# Substitutions in a minibinder against an EAL domain-containing protein

The surface this minibinder covers on its target, an EAL domain-containing protein, is mostly helical, with a few loop residues alongside. The binder lays its first and fourth helices across it.

Target sequence: MKINQISTMFKYLRYLHNNHNFVIQEFKKSEEFKGLISKQKITTVFQPILSLVENETIGYEILNRPEITSLFPSTEKFYDYVGQSDNVFMVEAFLRNLSLERYSEQLEHSQEFKNRLVFLNIQPQVLTDSAYRSGKTLELLDKYNLSPSQVVLEMTEKEAVIDYNRFEKIIENYRLQGFRVAVDDAGTGYNSLKTLAYLKPEFIKIDKSLIRNINIQPAQQQLVELLVEFALQSKTDVIAEGIETLSELEFIQKLGVHYGQGYALGKPNPLLKNGIVPLTQSPIVTPANLYRAK

Starting binder: GVSEEDKFNLRIKLVNIFELIFKRNGKEDSEELREIIAYLLRDDFDFDDFFDWLDDNYGGDDPLRFFIIALRRFVDRELEILRQ

Here is the predicted structure of the unmutated complex.
Amino acid sequence: MKINQISTMFKYLRYLHNNHNFVIQEFKKSEEFKGLISKQKITTVFQPILSLVENETIGYEILNRPEITSLFPSTEKFYDYVGQSDNVFMVEAFLRNLSLERYSEQLEHSQEFKNRLVFLNIQPQVLTDSAYRSGKTLELLDKYNLSPSQVVLEMTEKEAVIDYNRFEKIIENYRLQGFRVAVDDAGTGYNSLKTLAYLKPEFIKIDKSLIRNINIQPAQQQLVELLVEFALQSKTDVIAEGIETLSELEFIQKLGVHYGQGYALGKPNPLLKNGIVPLTQSPIVTPANLYRAK
Amino acid sequence: GVSEEDKFNLRIKLVNIFELIFKRNGKEDSEELREIIAYLLRDDFDFDDFFDWLDDNYGGDDPLRFFIIALRRFVDRELEILRQ
Repeated sequence: MKINQISTMFKYLRYLHNNHNFVIQEFKKSEEFKGLISKQKITTVFQPILSLVENETIGYEILNRPEITSLFPSTEKFYDYVGQSDNVFMVEAFLRNLSLERYSEQLEHSQEFKNRLVFLNIQPQVLTDSAYRSGKTLELLDKYNLSPSQVVLEMTEKEAVIDYNRFEKIIENYRLQGFRVAVDDAGTGYNSLKTLAYLKPEFIKIDKSLIRNINIQPAQQQLVELLVEFALQSKTDVIAEGIETLSELEFIQKLGVHYGQGYALGKPNPLLKNGIVPLTQSPIVTPANLYRAK
Repeated sequence: GVSEEDKFNLRIKLVNIFELIFKRNGKEDSEELREIIAYLLRDDFDFDDFFDWLDDNYGGDDPLRFFIIALRRFVDRELEILRQ
């Protein structure tokens, strides 16, 4: 009887000790996270998005990369923590301002890029927030002399699919403010077709897992062709992500995808740079030869 | 007409598409996938009957419904191309 009481007491003491250590580690992680939310600790890069038909850069995706630390050893780990944080709105507001500030600074040196599209990653929580729906992002754009008509709000499908009718109304409000919308497809396929039907975004981005090695993957080729066909009906432009090889690029073009991004076209860079569509071993042709009817 | 070989090859394309989509949704071992593949491999297969069956059994108000719509259009277009 007393031996059972002593054993139970040791179990309680161990429990209390383990929870104390857990709280200390969570506090350390929270404090390191807060220290990463500063201009000096975050690198902003711009990845070009190209028209594969016109061989021209149409815009940039803005990517913010925090300093690597032992508690946050990758950009992915950092953003996972942001999504779980009580501070998600404050962090997103900071990152959006940083993105637009640094983009505007680059335009001072590259006036030829002034009217290109800007793709801003945004969590659905922020899209639904009343402050942002009422024009907070417009205020930031005005501050940096940017037009909402050049901004594309990029959201992941996973967070958006809870209530498409609600999101349709929210997206319409942003469209009335002059924004365009892009949906990033996490590669499921099912949700992408439903998203096209309900939200009819201006852009959909095909995940790199569907693009990787597509030149030798018949099922991927067929699925992408199906997505492109359905997107045309929604008047949605398709962007292929993660194009890394010339063989992938050639096949993406054959499938009728008109836009792309990836290392084969241009890597993320702190400077605004044109991407390049590599030549695909075609003969040099004149404009008249390009438009001959068959 | 469309040859029986071309029709069978199109059915195999559908098998591959369904396997890929179900795998990407974590459902590669599902009974739904097994039923769909079994139907696609029937000796008495007909595309219109298949899509009617698919719509009757899986055409509810969920993501799969929109996939079924897209697939039917894809098959119709492929068959038109093969007739030429």

Nothing here is measured: all structures and effects on binding are computed. Each variant is made from, and ranked against, the working design, meaning the best so far. Residues mentioned with two-digit numbers belong to the binder, and those with three digits to the target.

## I21Y

Ile21, on helix 1, rests against the target's Gly189 and Tyr190. Does binding drop with tyrosine here? Yes, predicted binding falls. No reliable pose emerges, perhaps because the ring needs more room than this spot offers.

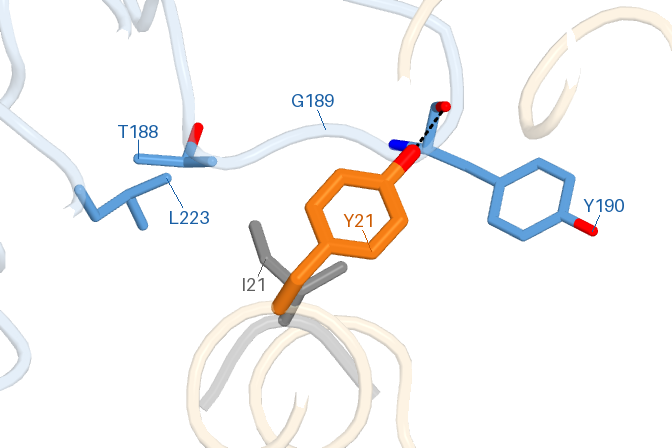
I21Y near Gly189 and Tyr190, with the old side chain gray, the new one orange and target residues blue. Dashes in these pictures mark polar contacts in a single prediction; some don't hold up in repeat predictions, and the text doesn't count them.

## L20N

Leu20, also on helix 1, nestles against Ala219, Gln220 and Leu223. True or false: asparagine would boost affinity? False; predicted affinity drops sharply. The binder's placement becomes uncertain, and a short polar amide probably covers this patch poorly.

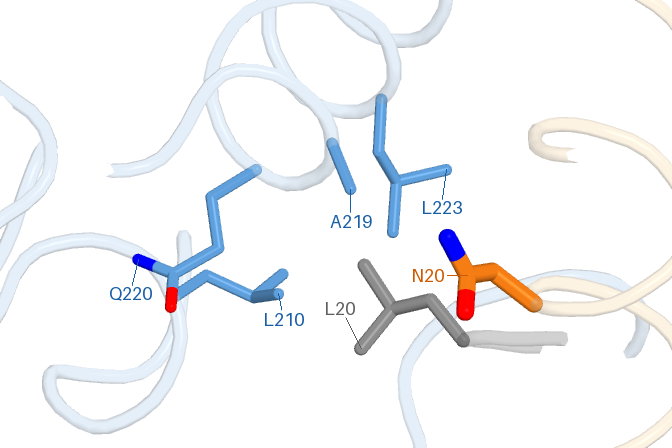
L20N beside the target's Ala219, Gln220 and Leu223.

## N25V

Asn25 on helix 1 touches Tyr190. Does valine compromise binding? Yes, severely, in the prediction. There is no dependable pose to inspect, but a branched, nonpolar side chain may fit badly where a polar amide sat.

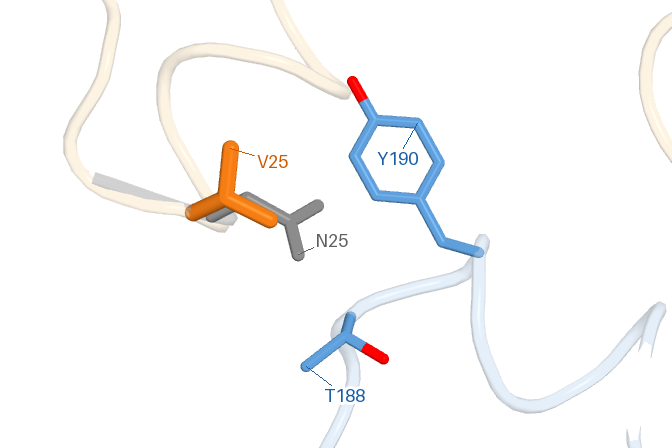
N25V overlaid on the working design's pose, near Thr188 and Tyr190.

## R73S

Arg73, on helix 4, lies against Gln233 and hydrogen-bonds to it. Does binding go down with serine? Yes, it is predicted to fall a long way. The pose is unresolved; serine is probably too short to reach the glutamine.

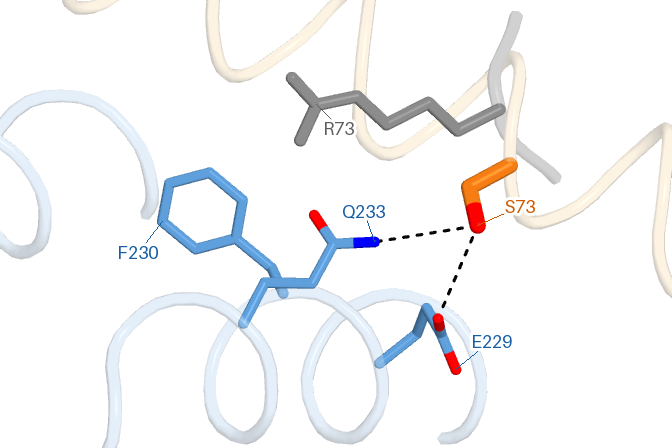
R73S with the target's Glu229, Phe230 and Gln233.

## L20Y+F22M

Leu20 covers Ala219, Gln220 and Leu223, while nearby Phe22 has no steady target contact. Is it true that tyrosine and methionine in their places would raise affinity? No, modelled affinity declines. The complex has no convincing arrangement. Tyrosine may crowd the patch, though neither substitution is tested alone.

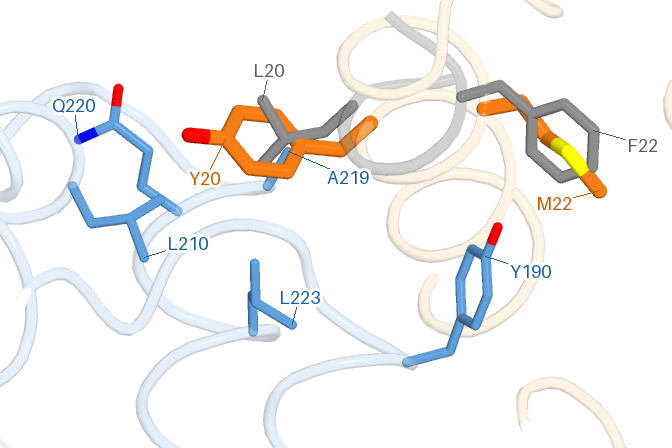
L20Y+F22M with Tyr190, Ala219, Gln220 and Leu223.

## N16Y

Asn16 on helix 1 only grazes Ala219. Does tyrosine harm binding? Yes, the computed loss is large. No trustworthy pose results, and the faint original contact does not explain such a drop.

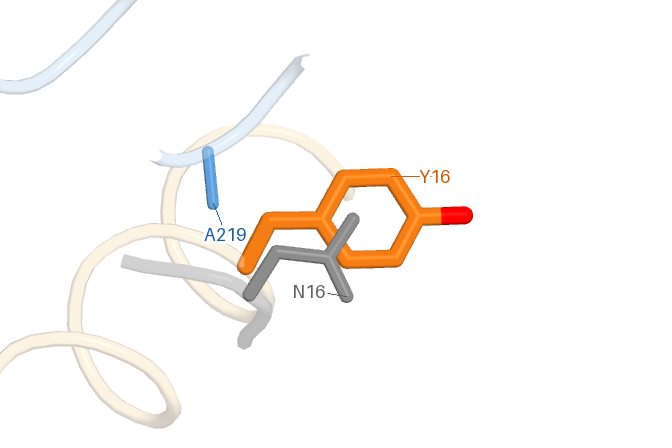
N16Y next to the target's Ala219.

## I21A+D62E

Ile21 meets Gly189 and Tyr190, while Asp62 on helix 4 makes no lasting target contact. Does binding fall when they become alanine and glutamate? No, predicted binding rises, and this becomes the working design.

Ala21 still touches Tyr190. Glu62 reaches Lys194 with a salt bridge and Tyr198 with a hydrogen bond. Elsewhere, Asn25 gains contact with Gly189 and a hydrogen bond to the Tyr190 backbone, and Pro63 meets Lys194. Alanine may let helix 1 settle closer while glutamate adds reach, but their contributions cannot be separated.

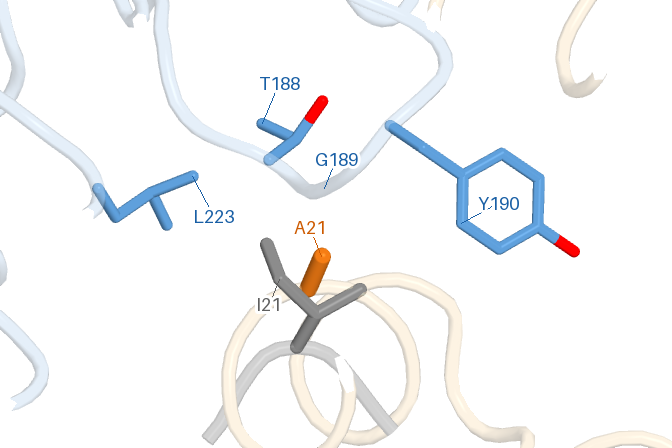
I21A among Thr188, Gly189, Tyr190 and Leu223.

## R73V

Arg73 still hydrogen-bonds to Gln233. True or false: valine would improve affinity? False; a steep decline is predicted. The binder cannot be placed with confidence. Like serine, valine presumably lacks the reach to replace arginine's bond.

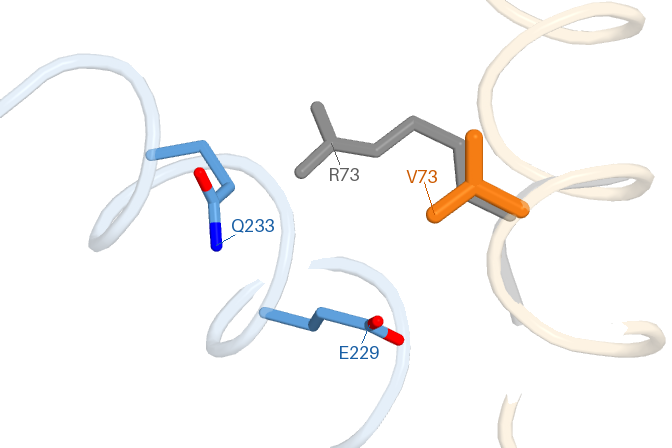
R73V overlaid on the working design's pose, near Glu229 and Gln233.

## R24S

Arg24 on helix 1 touches Gly187, Thr188 and Leu210, hydrogen-bonds to Ser209 and the Gly187 backbone, and forms a salt bridge with Asp207. Does serine compromise binding? Yes, modelled binding is far weaker.

Ser24 keeps only Thr188. Lys27 gains a hydrogen bond to Tyr190, but Asn25 loses its new contacts and Arg73 its packing against Gln233. Arginine's long, charged side chain seems to anchor this region.

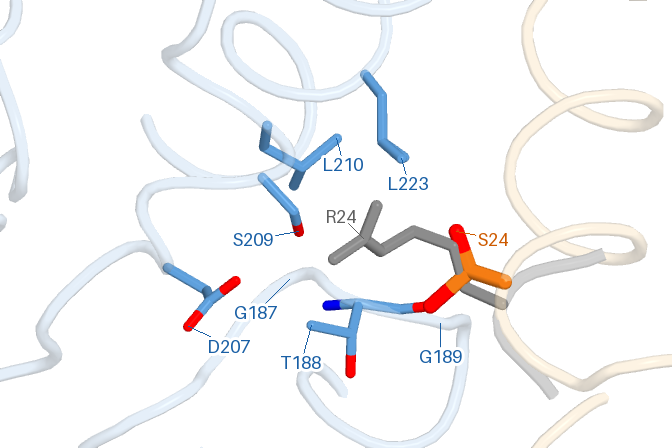
R24S with Gly187, Thr188, Asp207, Ser209 and Leu210.

## I17F

Ile17 on helix 1 leans on Gln222. Does binding weaken with phenylalanine? Yes, the prediction is much worse. No clear pose appears, possibly because the ring is too bulky to sit against the target helix.

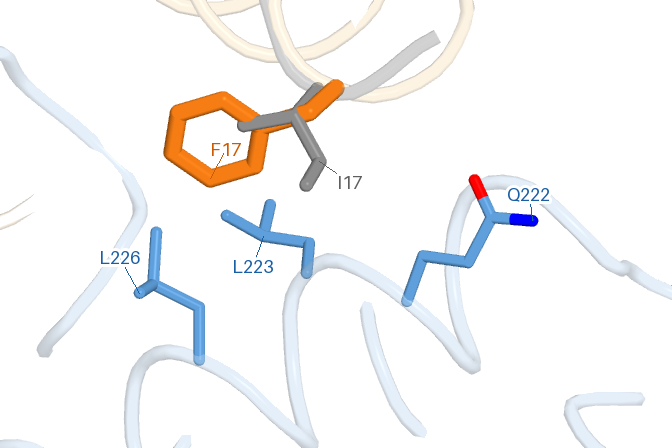
I17F facing Gln222, Leu223 and Leu226.

## L20E

Leu20 still sits on Ala219, Gln220 and Leu223. Would glutamate boost affinity? No, computed affinity goes down. Glu20 keeps the same partners, and Arg24 adds a hydrogen bond to the Ser209 backbone. The likely cost is partly burying a charge where leucine fits comfortably.

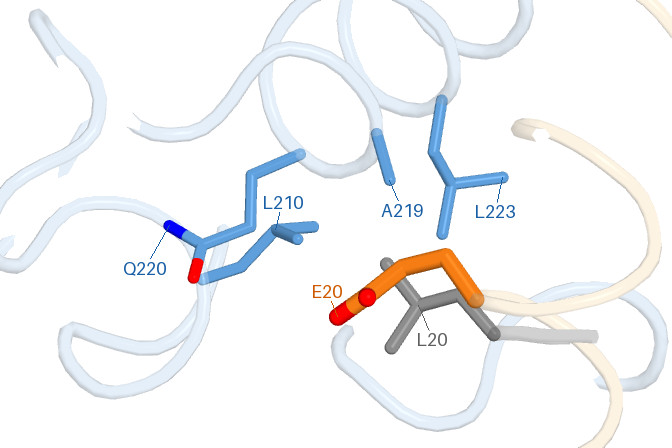
L20E against Ala219, Gln220 and Leu223.

## A70R

Ala70 on helix 4 tucks against Leu226 and Phe230. Does arginine impair binding? Yes, predicted binding suffers badly. The docking becomes uncertain, and this hydrophobic spot probably cannot house a large, charged side chain.

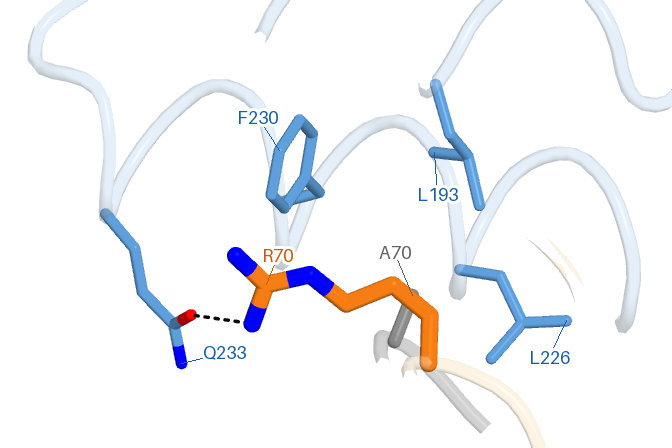
A70R with Leu193, Leu226, Phe230 and Gln233.

## L20I+R24T

Leu20 covers the patch around Leu223, while Arg24 bonds to Gly187, Asp207 and Ser209. Does binding decline with isoleucine and threonine, respectively? Yes, a large drop is expected. No firm pose is found. Losing arginine's bonds is a plausible cause, given R24S, though isoleucine may contribute.

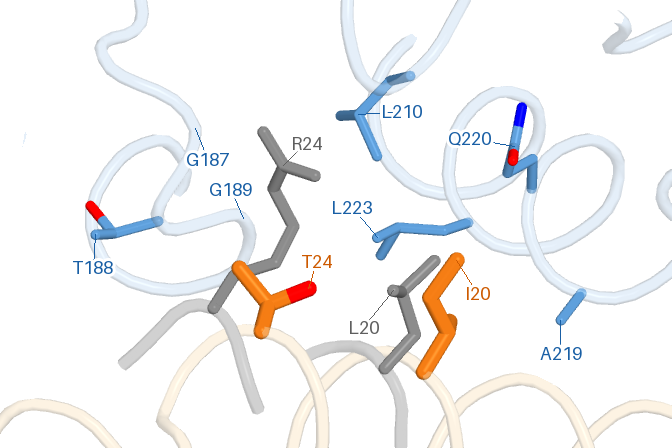
L20I+R24T near Gly187, Thr188, Leu210 and Leu223.

## R24M

Arg24 combines its polar bonds with packing against Gly187, Thr188 and Leu210. True or false: methionine would raise affinity? False; predicted affinity falls. Met24 preserves the packing but none of the polar bonds, and Asn25 loses its bond to the Tyr190 backbone. Length alone apparently does only part of arginine's job.

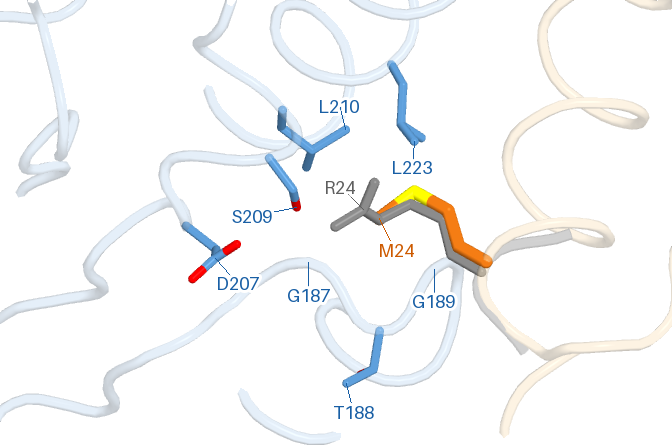
R24M with Gly187, Thr188, Asp207, Ser209 and Leu210.

## P63E

Pro63 on helix 4 contacts Tyr190 and Lys194. Does glutamate compromise binding? It doesn't; predicted binding strengthens, and P63E joins the working design. Glu63 touches Tyr190 and Asn191, and Lys27 now meets Tyr190. A flexible polar side chain may suit this edge better, although it forms no salt bridge.

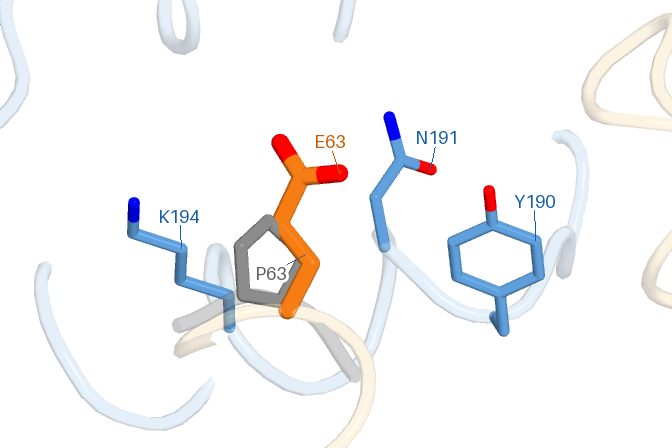
P63E beside Tyr190, Asn191 and Lys194.

## R77I

Arg77 on helix 4 forms a salt bridge with Glu229. Does binding go down with isoleucine? Yes, modelled binding falls steeply. Ile77 scarcely reaches Glu229, the binder shifts, and Asn25 and Lys27 lose contacts around Tyr190. The charge pair probably helps hold the whole binder in position.

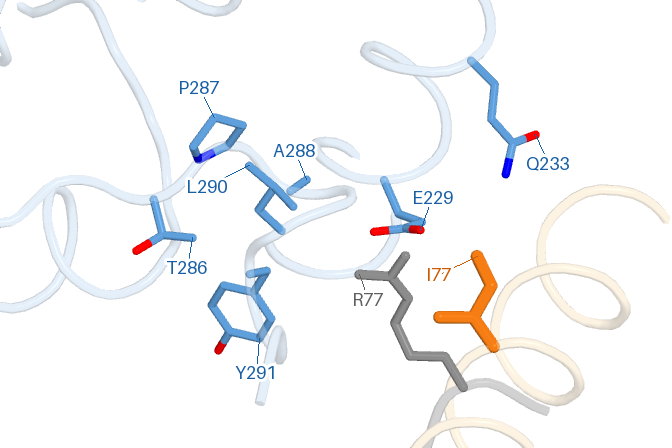
R77I with target residues including Glu229, Gln233 and Pro287.

## E78K

Glu78 on helix 4 sits close to the similarly charged Glu225. True or false: lysine would boost affinity? True; predicted affinity rises greatly, and the substitution is kept. Lys78 forms a salt bridge with Glu225, which likely turns repulsion into attraction.

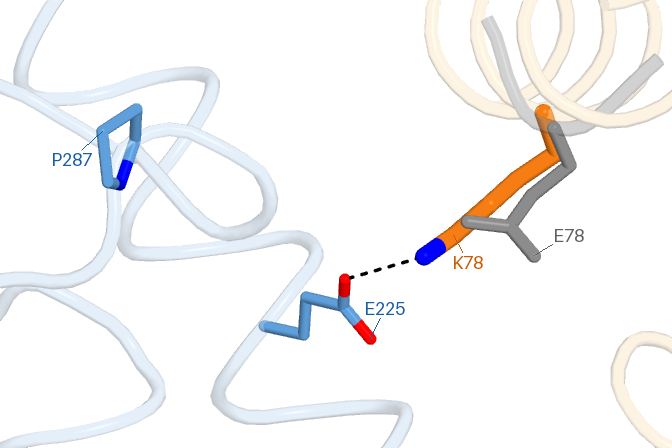
E78K with the target's Glu225 and Pro287.

## What this target wants from a binder

The best design overall carries I21A+D62E+P63E+E78K. It ranks far above the start, and its interface is predicted with confidence.

Final binder: GVSEEDKFNLRIKLVNIFELAFKRNGKEDSEELREIIAYLLRDDFDFDDFFDWLDDNYGGDEELRFFIIALRRFVDRKLEILRQ

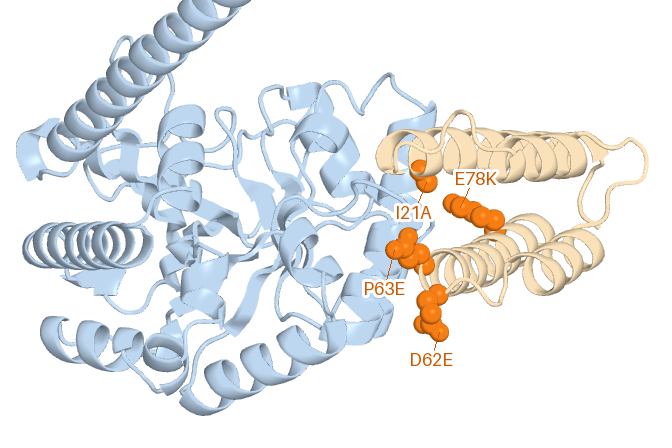
The final complex, with the target pale blue, the binder pale orange and side chains that differ from the start as orange spheres.

On helix 1, the predictions favor medium-sized hydrophobic residues, Ile17 and Leu20, against the target helix around Gln222 and Leu223. Beside the target's Gly187 to Tyr190 stretch, they favor Arg24 and Asn25 for hydrogen bonding, and a small Ala21, tested only together with Glu62.

On helix 4, Phe66, Phe67, Leu71 and Phe74 cover the surface around Leu193 and Leu226, though no variant tests them. Among them, small Ala70 is preferred to arginine. Long polar side chains are favored on either side: Glu62 by Lys194 and Tyr198, Glu63 by Asn191, Arg73 reaching Gln233, and positive Arg77 and Lys78 opposite Glu229 and Glu225.

The predictions argue against aromatic rings at binder positions 16, 17 and 21, polar residues at 20, valine at 25, giving up the arginines at 24, 73 or 77, and leaving a negative charge facing the target's Glu225.